The target is the ubiquinone/menaquinone biosynthesis C-methyltransferase UbiE from Eubacteriales, possibly a single domain of it.

Target sequence: MNLGYENPSLLYRLIDEFGNNRLFSSMYKNYIRTLNLKGNEKVLDFGSGSGAGSRHLAKILKQCGGHLTCIDISEYWIEKAKKRMKHYNNVDFLVGQLPELKLRCKSFDVIYIFYALHDVSKDLRNGIVSEFFRILKNEGRLYIKEPQRENDGMPISEIIELMKSNRFYKENSITDKGTYSAVYRKISS

Starting binder sequence: MLTPEERARLIALYYRLDFVDEARLRRYLRRYFGPAAVDAMTFEEQKRAFVAIVVREARRRAR

Here is the predicted structure of the unmutated complex.
Amino acid sequence: MNLGYENPSLLYRLIDEFGNNRLFSSMYKNYIRTLNLKGNEKVLDFGSGSGAGSRHLAKILKQCGGHLTCIDISEYWIEKAKKRMKHYNNVDFLVGQLPELKLRCKSFDVIYIFYALHDVSKDLRNGIVSEFFRILKNEGRLYIKEPQRENDGMPISEIIELMKSNRFYKENSITDKGTYSAVYRKISS
Amino acid sequence: MLTPEERARLIALYYRLDFVDEARLRRYLRRYFGPAAVDAMTFEEQKRAFVAIVVREARRRAR
Repeated sequence: MNLGYENPSLLYRLIDEFGNNRLFSSMYKNYIRTLNLKGNEKVLDFGSGSGAGSRHLAKILKQCGGHLTCIDISEYWIEKAKKRMKHYNNVDFLVGQLPELKLRCKSFDVIYIFYALHDVSKDLRNGIVSEFFRILKNEGRLYIKEPQRENDGMPISEIIELMKSNRFYKENSITDKGTYSAVYRKISS
Repeated sequence: MLTPEERARLIALYYRLDFVDEARLRRYLRRYFGPAAVDAMTFEEQKRAFVAIVVREARRRAR
């Protein structure tokens, strides 16, 4: 249970503020560049937080008519994300648990998960990944990056099993500096 | 005193610095420490120094 996401403490808010420093911009930009987005995609940013990475997606997508949907359980963080991205007219913000948001099936080209799934309670993860399958287009891609450290992350084996159980297959993956990054696709029927 | 959750978030921030250019981190740290002190730090020490700034700022604002 990630209670800090709904009502973050002062320290937690400052960790976010410092994590939004320009110092980290290249980290987000470098990863997003590897996704090779065309810029016309409809993208879901699952667990967007305060939009530190999301704003880089919004910028790329604005250039070619793409769209970004930012989702987080925290009203506090989504309100910060709205402020950060107020100049982008191609972004929607949703607060709540993904399955409860009643998103349309096969509506997204890309699902983007950056350090977010490991913060979801373990018992809710399968339902969330099942929802990813439902809302992702048949030709769509799911990008996930998660830490692999003992007290910060989730096991690679858990990610693989969650995806496989929900009819995704791994297109590729990289482990680097204690993180796992992967691309998943829907198993064609 | 740090809660387990706060500690976990600071640890996460520490490891995210592995993806930050070291020269940029040193330049940032010089805003809070002397140049000689920063130049003497290993990358591991620089990362800990960044996290310490976050904690110090939180304590300052809480007063």

All structures and binding outcomes described here are computed predictions, not measurements.

## Design 1

Modeling suggests that, upon A62G, the binder loses much of its affinity for the target. Binder Ala62, in helix 4, rests against target Leu10, whereas the mutant cannot be placed reliably. Glycine removes the methyl group and favors helices less, and either effect could be responsible.

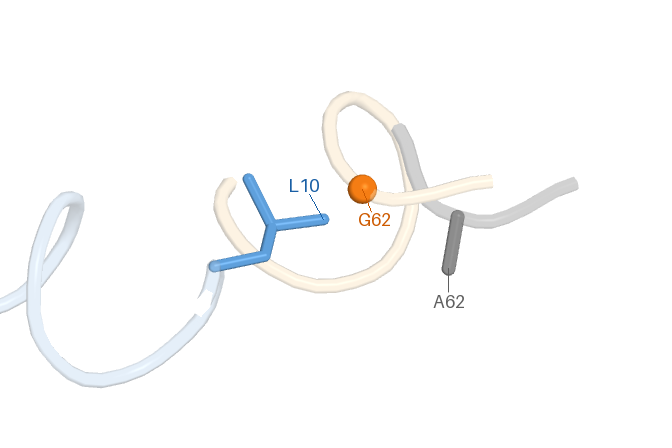
A62G near target Leu10, overlaid on the earlier pose, with the old side chain in gray, the new in orange and target residues in blue. Throughout, dashed lines are the polar contacts of just the one model drawn; the text follows the consensus of the predictions, so the two can differ.

## Design 2

The predicted effect of F19R on binding is unfavorable. Binder Phe19, in helix 1, contacts target Met27, Lys177 and Thr179, and with arginine no dependable binding mode emerges. A positive charge may be poorly tolerated so near target Lys177.

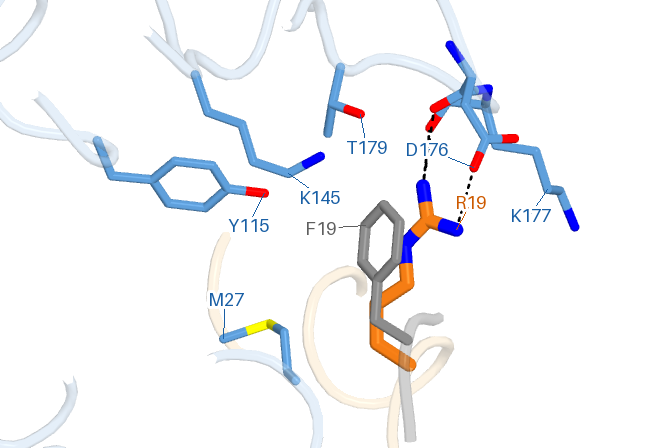
F19R with target Met27, Lys145, Lys177 and Thr179.

## Design 3

Following F19Q, the complex shows improved binding in the model. Binder Gln19 keeps the contact with target Met27, gives up Thr179 and hydrogen-bonds to the Lys177 backbone, while binder Asp18 loses its own bond to that backbone. A neutral amide, able both to pack and to hydrogen-bond, seems to suit this site better than a ring or a cation. This design becomes the current lead.

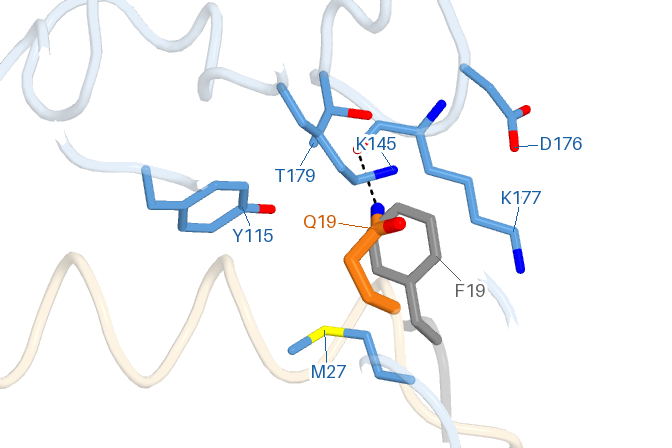
F19Q with target Met27, Lys145, Lys177 and Thr179.

## Design 4

For L10Q+Y15F+R61H, the prediction is a large impairment, with no reliable pose. In the current lead, binder Leu10 touches target Leu11, and binder Tyr15 lies against target Arg149 and Asp152. Binder Arg61, in helix 4, contacts target Leu14 and forms a salt bridge with Glu17. The mutations remove a hydrophobic side chain, a hydroxyl and a charge together, so their contributions cannot be separated.

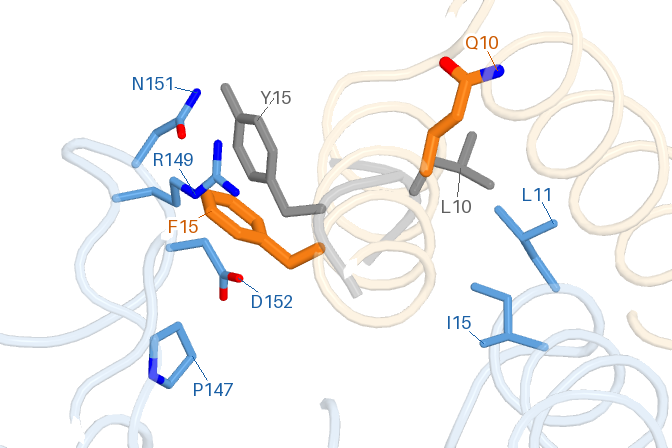
Y15F and L10Q overlaid on the earlier pose, with target Leu11, Ile15, Arg149 and Asp152.

## Design 5

Modeling suggests that R9S+Y15N+R24E lowers affinity. Serine at binder position 9 hydrogen-bonds to target Tyr12 but lacks arginine's contact with Tyr5 and salt bridge with Asp119. Binder Asn15 retains target Arg149 but not Asp152, and binder Glu24, in helix 2, only grazes target Leu23, against which arginine packed. Binder Arg16 trades target Met27 for a salt bridge with Asp152. The shorter side chains may cover too little surface, although no single mutation can be blamed.

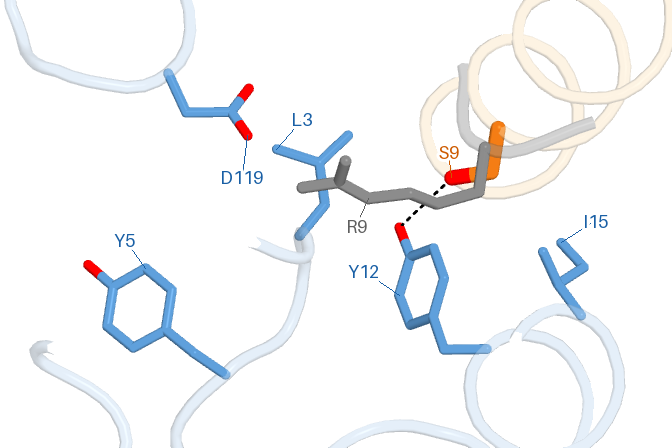
R9S with target Tyr5, Tyr12 and Asp119.

## Design 6

The computed effect of R9H+I11R+D18E, all in helix 1, is favorable. Binder His9 gives up the salt bridge with target Asp119, but packs against Tyr12, Ile15 and Asp16 and hydrogen-bonds to Asp16. Where binder Ile11 scarcely reached target Asn151, Arg11 lies against it and bonds to its backbone. Binder Glu18 preserves the salt bridge with target Arg149, and binder Leu13, Phe50 and Val54 all gain contact with target Gly19. The new hydrogen bonds and closer fit plausibly explain the gain, and all three mutations pass into the current lead.

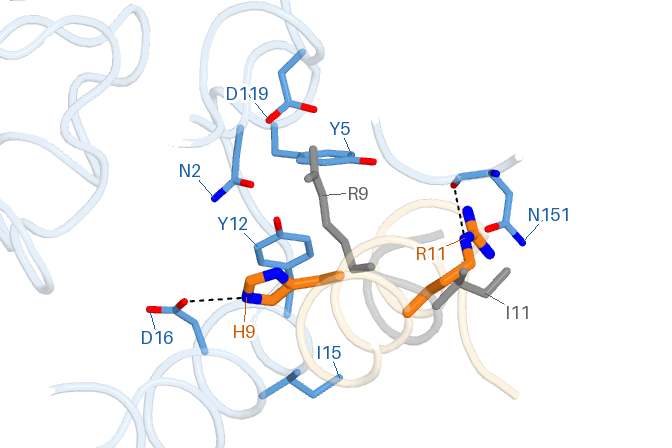
R9H and I11R with target Tyr12, Ile15, Asp16, Asp119 and Asn151.

## Design 7

Following L13N, predicted binding is severely impaired. Binder Leu13, in helix 1, covers target Gly19 and Phe24, and the mutant has no well-defined position on the target. Burying a polar amide against this nonpolar surface is probably costly.

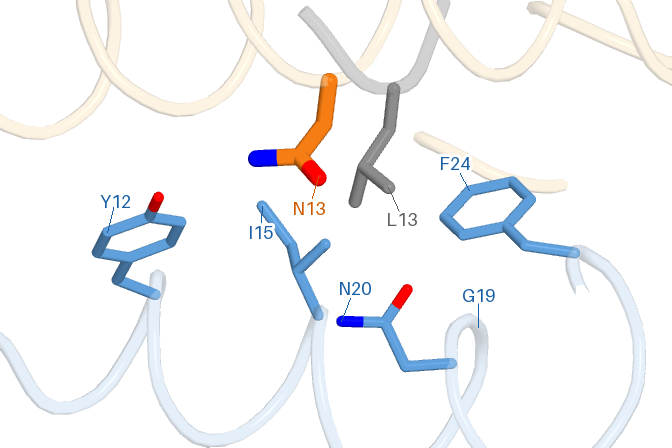
L13N with target Ile15, Gly19 and Phe24.

## Design 8

For E6K+R11F+Y15Q, a large impairment is expected, and the pose is uncertain. In the current lead, binder Glu6 hydrogen-bonds to target Ser9 and contacts Leu11, Tyr12 and Ile15. Binder Arg11 and Tyr15 both hydrogen-bond to target Asn151. Reversing one charge and replacing both partners of Asn151 may disturb two anchors of helix 1 at once.

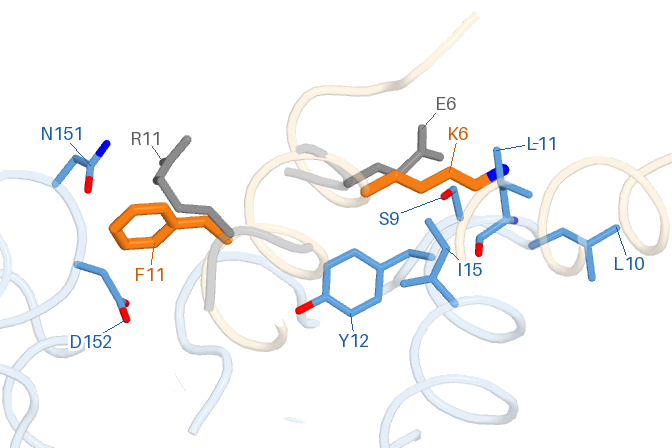
E6K and R11F overlaid on the earlier pose, with target Ser9, Tyr12 and Asn151.

## Design 9

Modeling suggests that, upon A8E+R11W+R59K, affinity falls sharply. Binder Trp11 still contacts target Asn151 but loses the backbone hydrogen bond. Binder positions 8 and 59 have little contact before or after mutation. Elsewhere, binder Glu5 and Glu6 leave target Tyr12, and Glu6 loses its bond to target Ser9. A few new hydrophobic contacts apparently do not compensate. Position 11 is a likely cause, but this design does not isolate it.

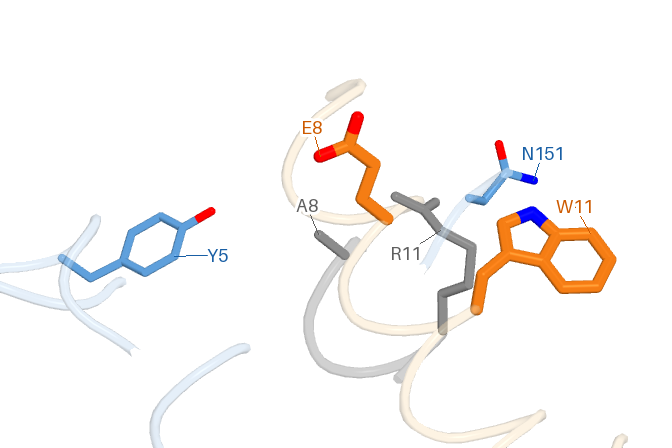
R11W and A8E with target Tyr5 and Asn151.

## Design 10

The predicted effect of L10Q alone is strongly unfavorable. Binder Leu10, in helix 1, packs against target Ile15 in the current lead, and the mutant cannot be positioned with confidence. The site appears to need a hydrophobic side chain, which could also account for the result of design 4.

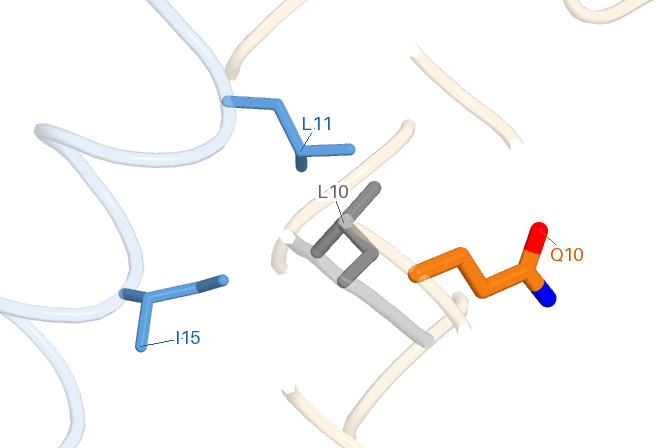
L10Q with target Leu11 and Ile15.

## Design 11

Following Y15W, the modeled complex shows greatly impaired binding. Binder Trp15 still lies against target Arg149 and Asp152, but tyrosine's hydrogen bond to Asn151 disappears. Binder Arg11 also loses its packing on target Asn151, and binder Phe50 its contact with target Gly19. The bulkier ring, lacking a hydroxyl, may unsettle the fit beyond its own site.

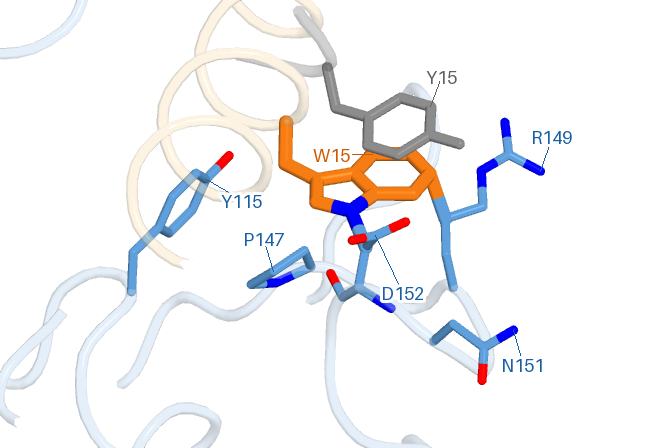
Y15W with target Arg149, Asn151 and Asp152.

## Design 12

For L2K+H9Y+R16S, the model indicates a large impairment and offers no trustworthy pose. Binder Leu2, in a loop, only brushes target Leu11, so the helix 1 mutations are likelier causes. Tyrosine may not reproduce the bond from binder His9 to target Asp16, and serine is probably too short to span target Phe24, Met27 and Tyr115 as binder Arg16 does.

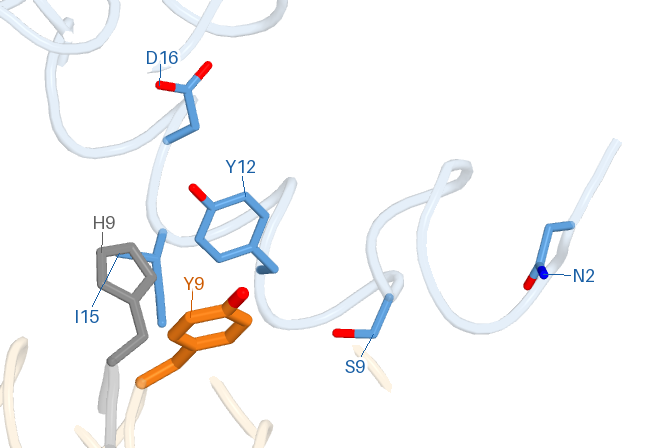
H9Y with target Tyr12, Ile15 and Asp16.

## Design 13

Modeling suggests that R11V costs the binder much of its affinity. Binder Val11 hardly reaches target Asn151 and cannot supply arginine's hydrogen bond. As in design 9, binder Glu5 and Glu6 lose target Tyr12, and Glu6 loses target Ser9, despite added hydrophobic contacts elsewhere. This single mutation supports the inference that Arg11 helps seat helix 1 in the current lead.

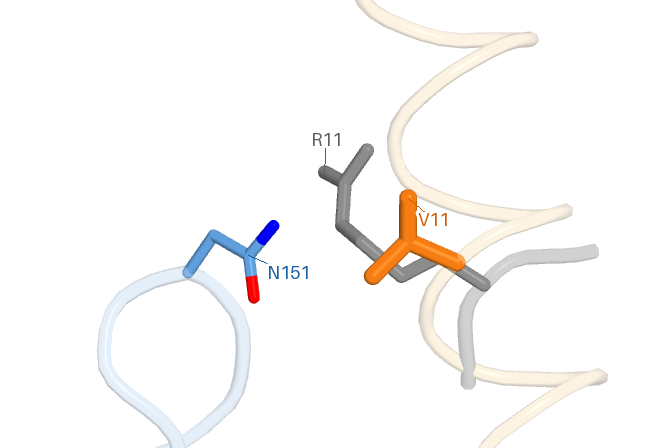
R11V with target Asn151.

## Design 14

The computed effect of E6D is unfavorable. Binder Asp6 keeps the hydrogen bond to target Ser9 and the contact with Leu11, but no longer reaches Tyr12 or Ile15. Binder Glu5 also loses target Tyr12, and binder His9 loses target Ile15 and its bond to Asp16. Since the charge is unchanged, glutamate's extra length seems to matter.

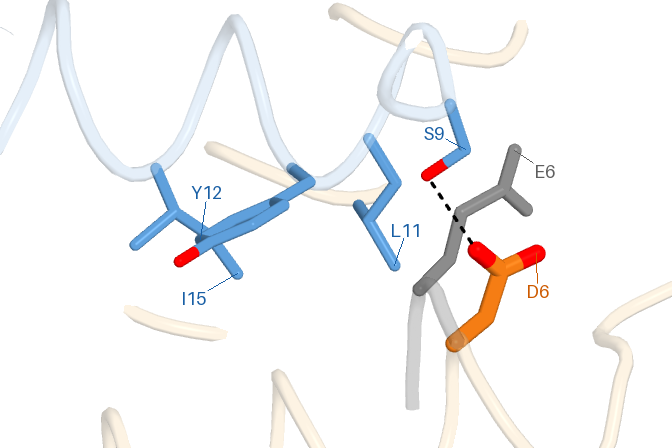
E6D with target Ser9, Leu11, Tyr12 and Ile15.

## Design 15

Following F50Y, the complex is predicted to bind better. Binder Tyr50, in helix 4, keeps phenylalanine's contacts with target Gly19 and Leu23, loses Phe24, and adds hydrogen bonds to Asn21 and the Gly19 backbone. The hydroxyl probably satisfies polar groups at the edge of this hydrophobic patch. This design becomes the current lead.

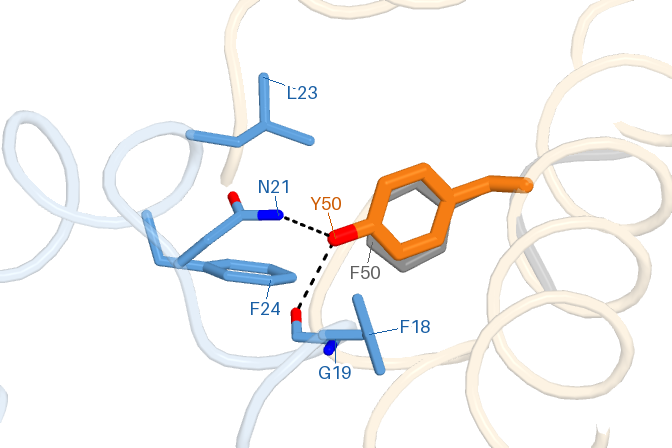
F50Y with target Gly19, Asn21, Leu23 and Phe24.

## Final design and target preferences

The best design overall carries R9H+I11R+D18E+F19Q+F50Y. It has a confidently modeled interface and is predicted to bind far better than the starting binder.

Final binder sequence: MLTPEERAHLRALYYRLEQVDEARLRRYLRRYFGPAAVDAMTFEEQKRAYVAIVVREARRRAR

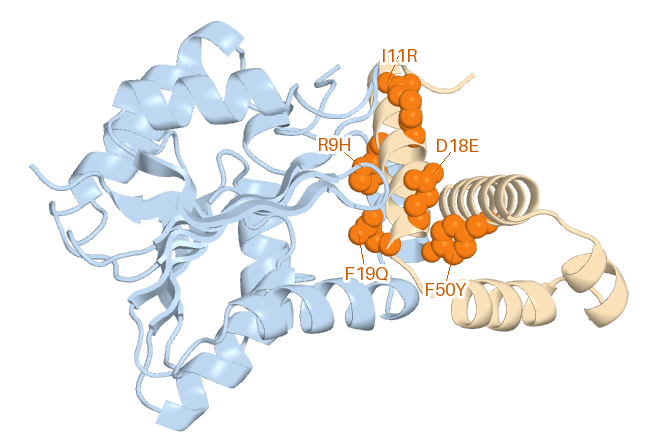
The final complex, with the target in pale blue, the binder in pale orange and side chains that differ from the start as orange spheres.

The predictions favor a binder whose helices 1 and 4 cover the surface formed by target Ile15, Phe18, Gly19, Leu23 and Phe24. Binder Leu10 and Leu13 should stay hydrophobic, and alanine is preferred to glycine at position 62. Binder Leu17, Val20, Val54 and Ala58 also line this surface but are untested.

Around it, the predictions favor side chains that both pack and hydrogen-bond. Binder Glu6 pairs with target Ser9, binder Arg11 and Tyr15 with target Asn151, binder Gln19 with the target Lys177 backbone, and binder Tyr50 with target Gly19 and Asn21. Binder His9, Arg16 and Glu18 contribute further contacts, though none is tested alone.

The changes to avoid, according to the model, are polar amides at binder positions 10 and 13, shorter side chains at 6 and 11, tryptophan at 15 and arginine at 19.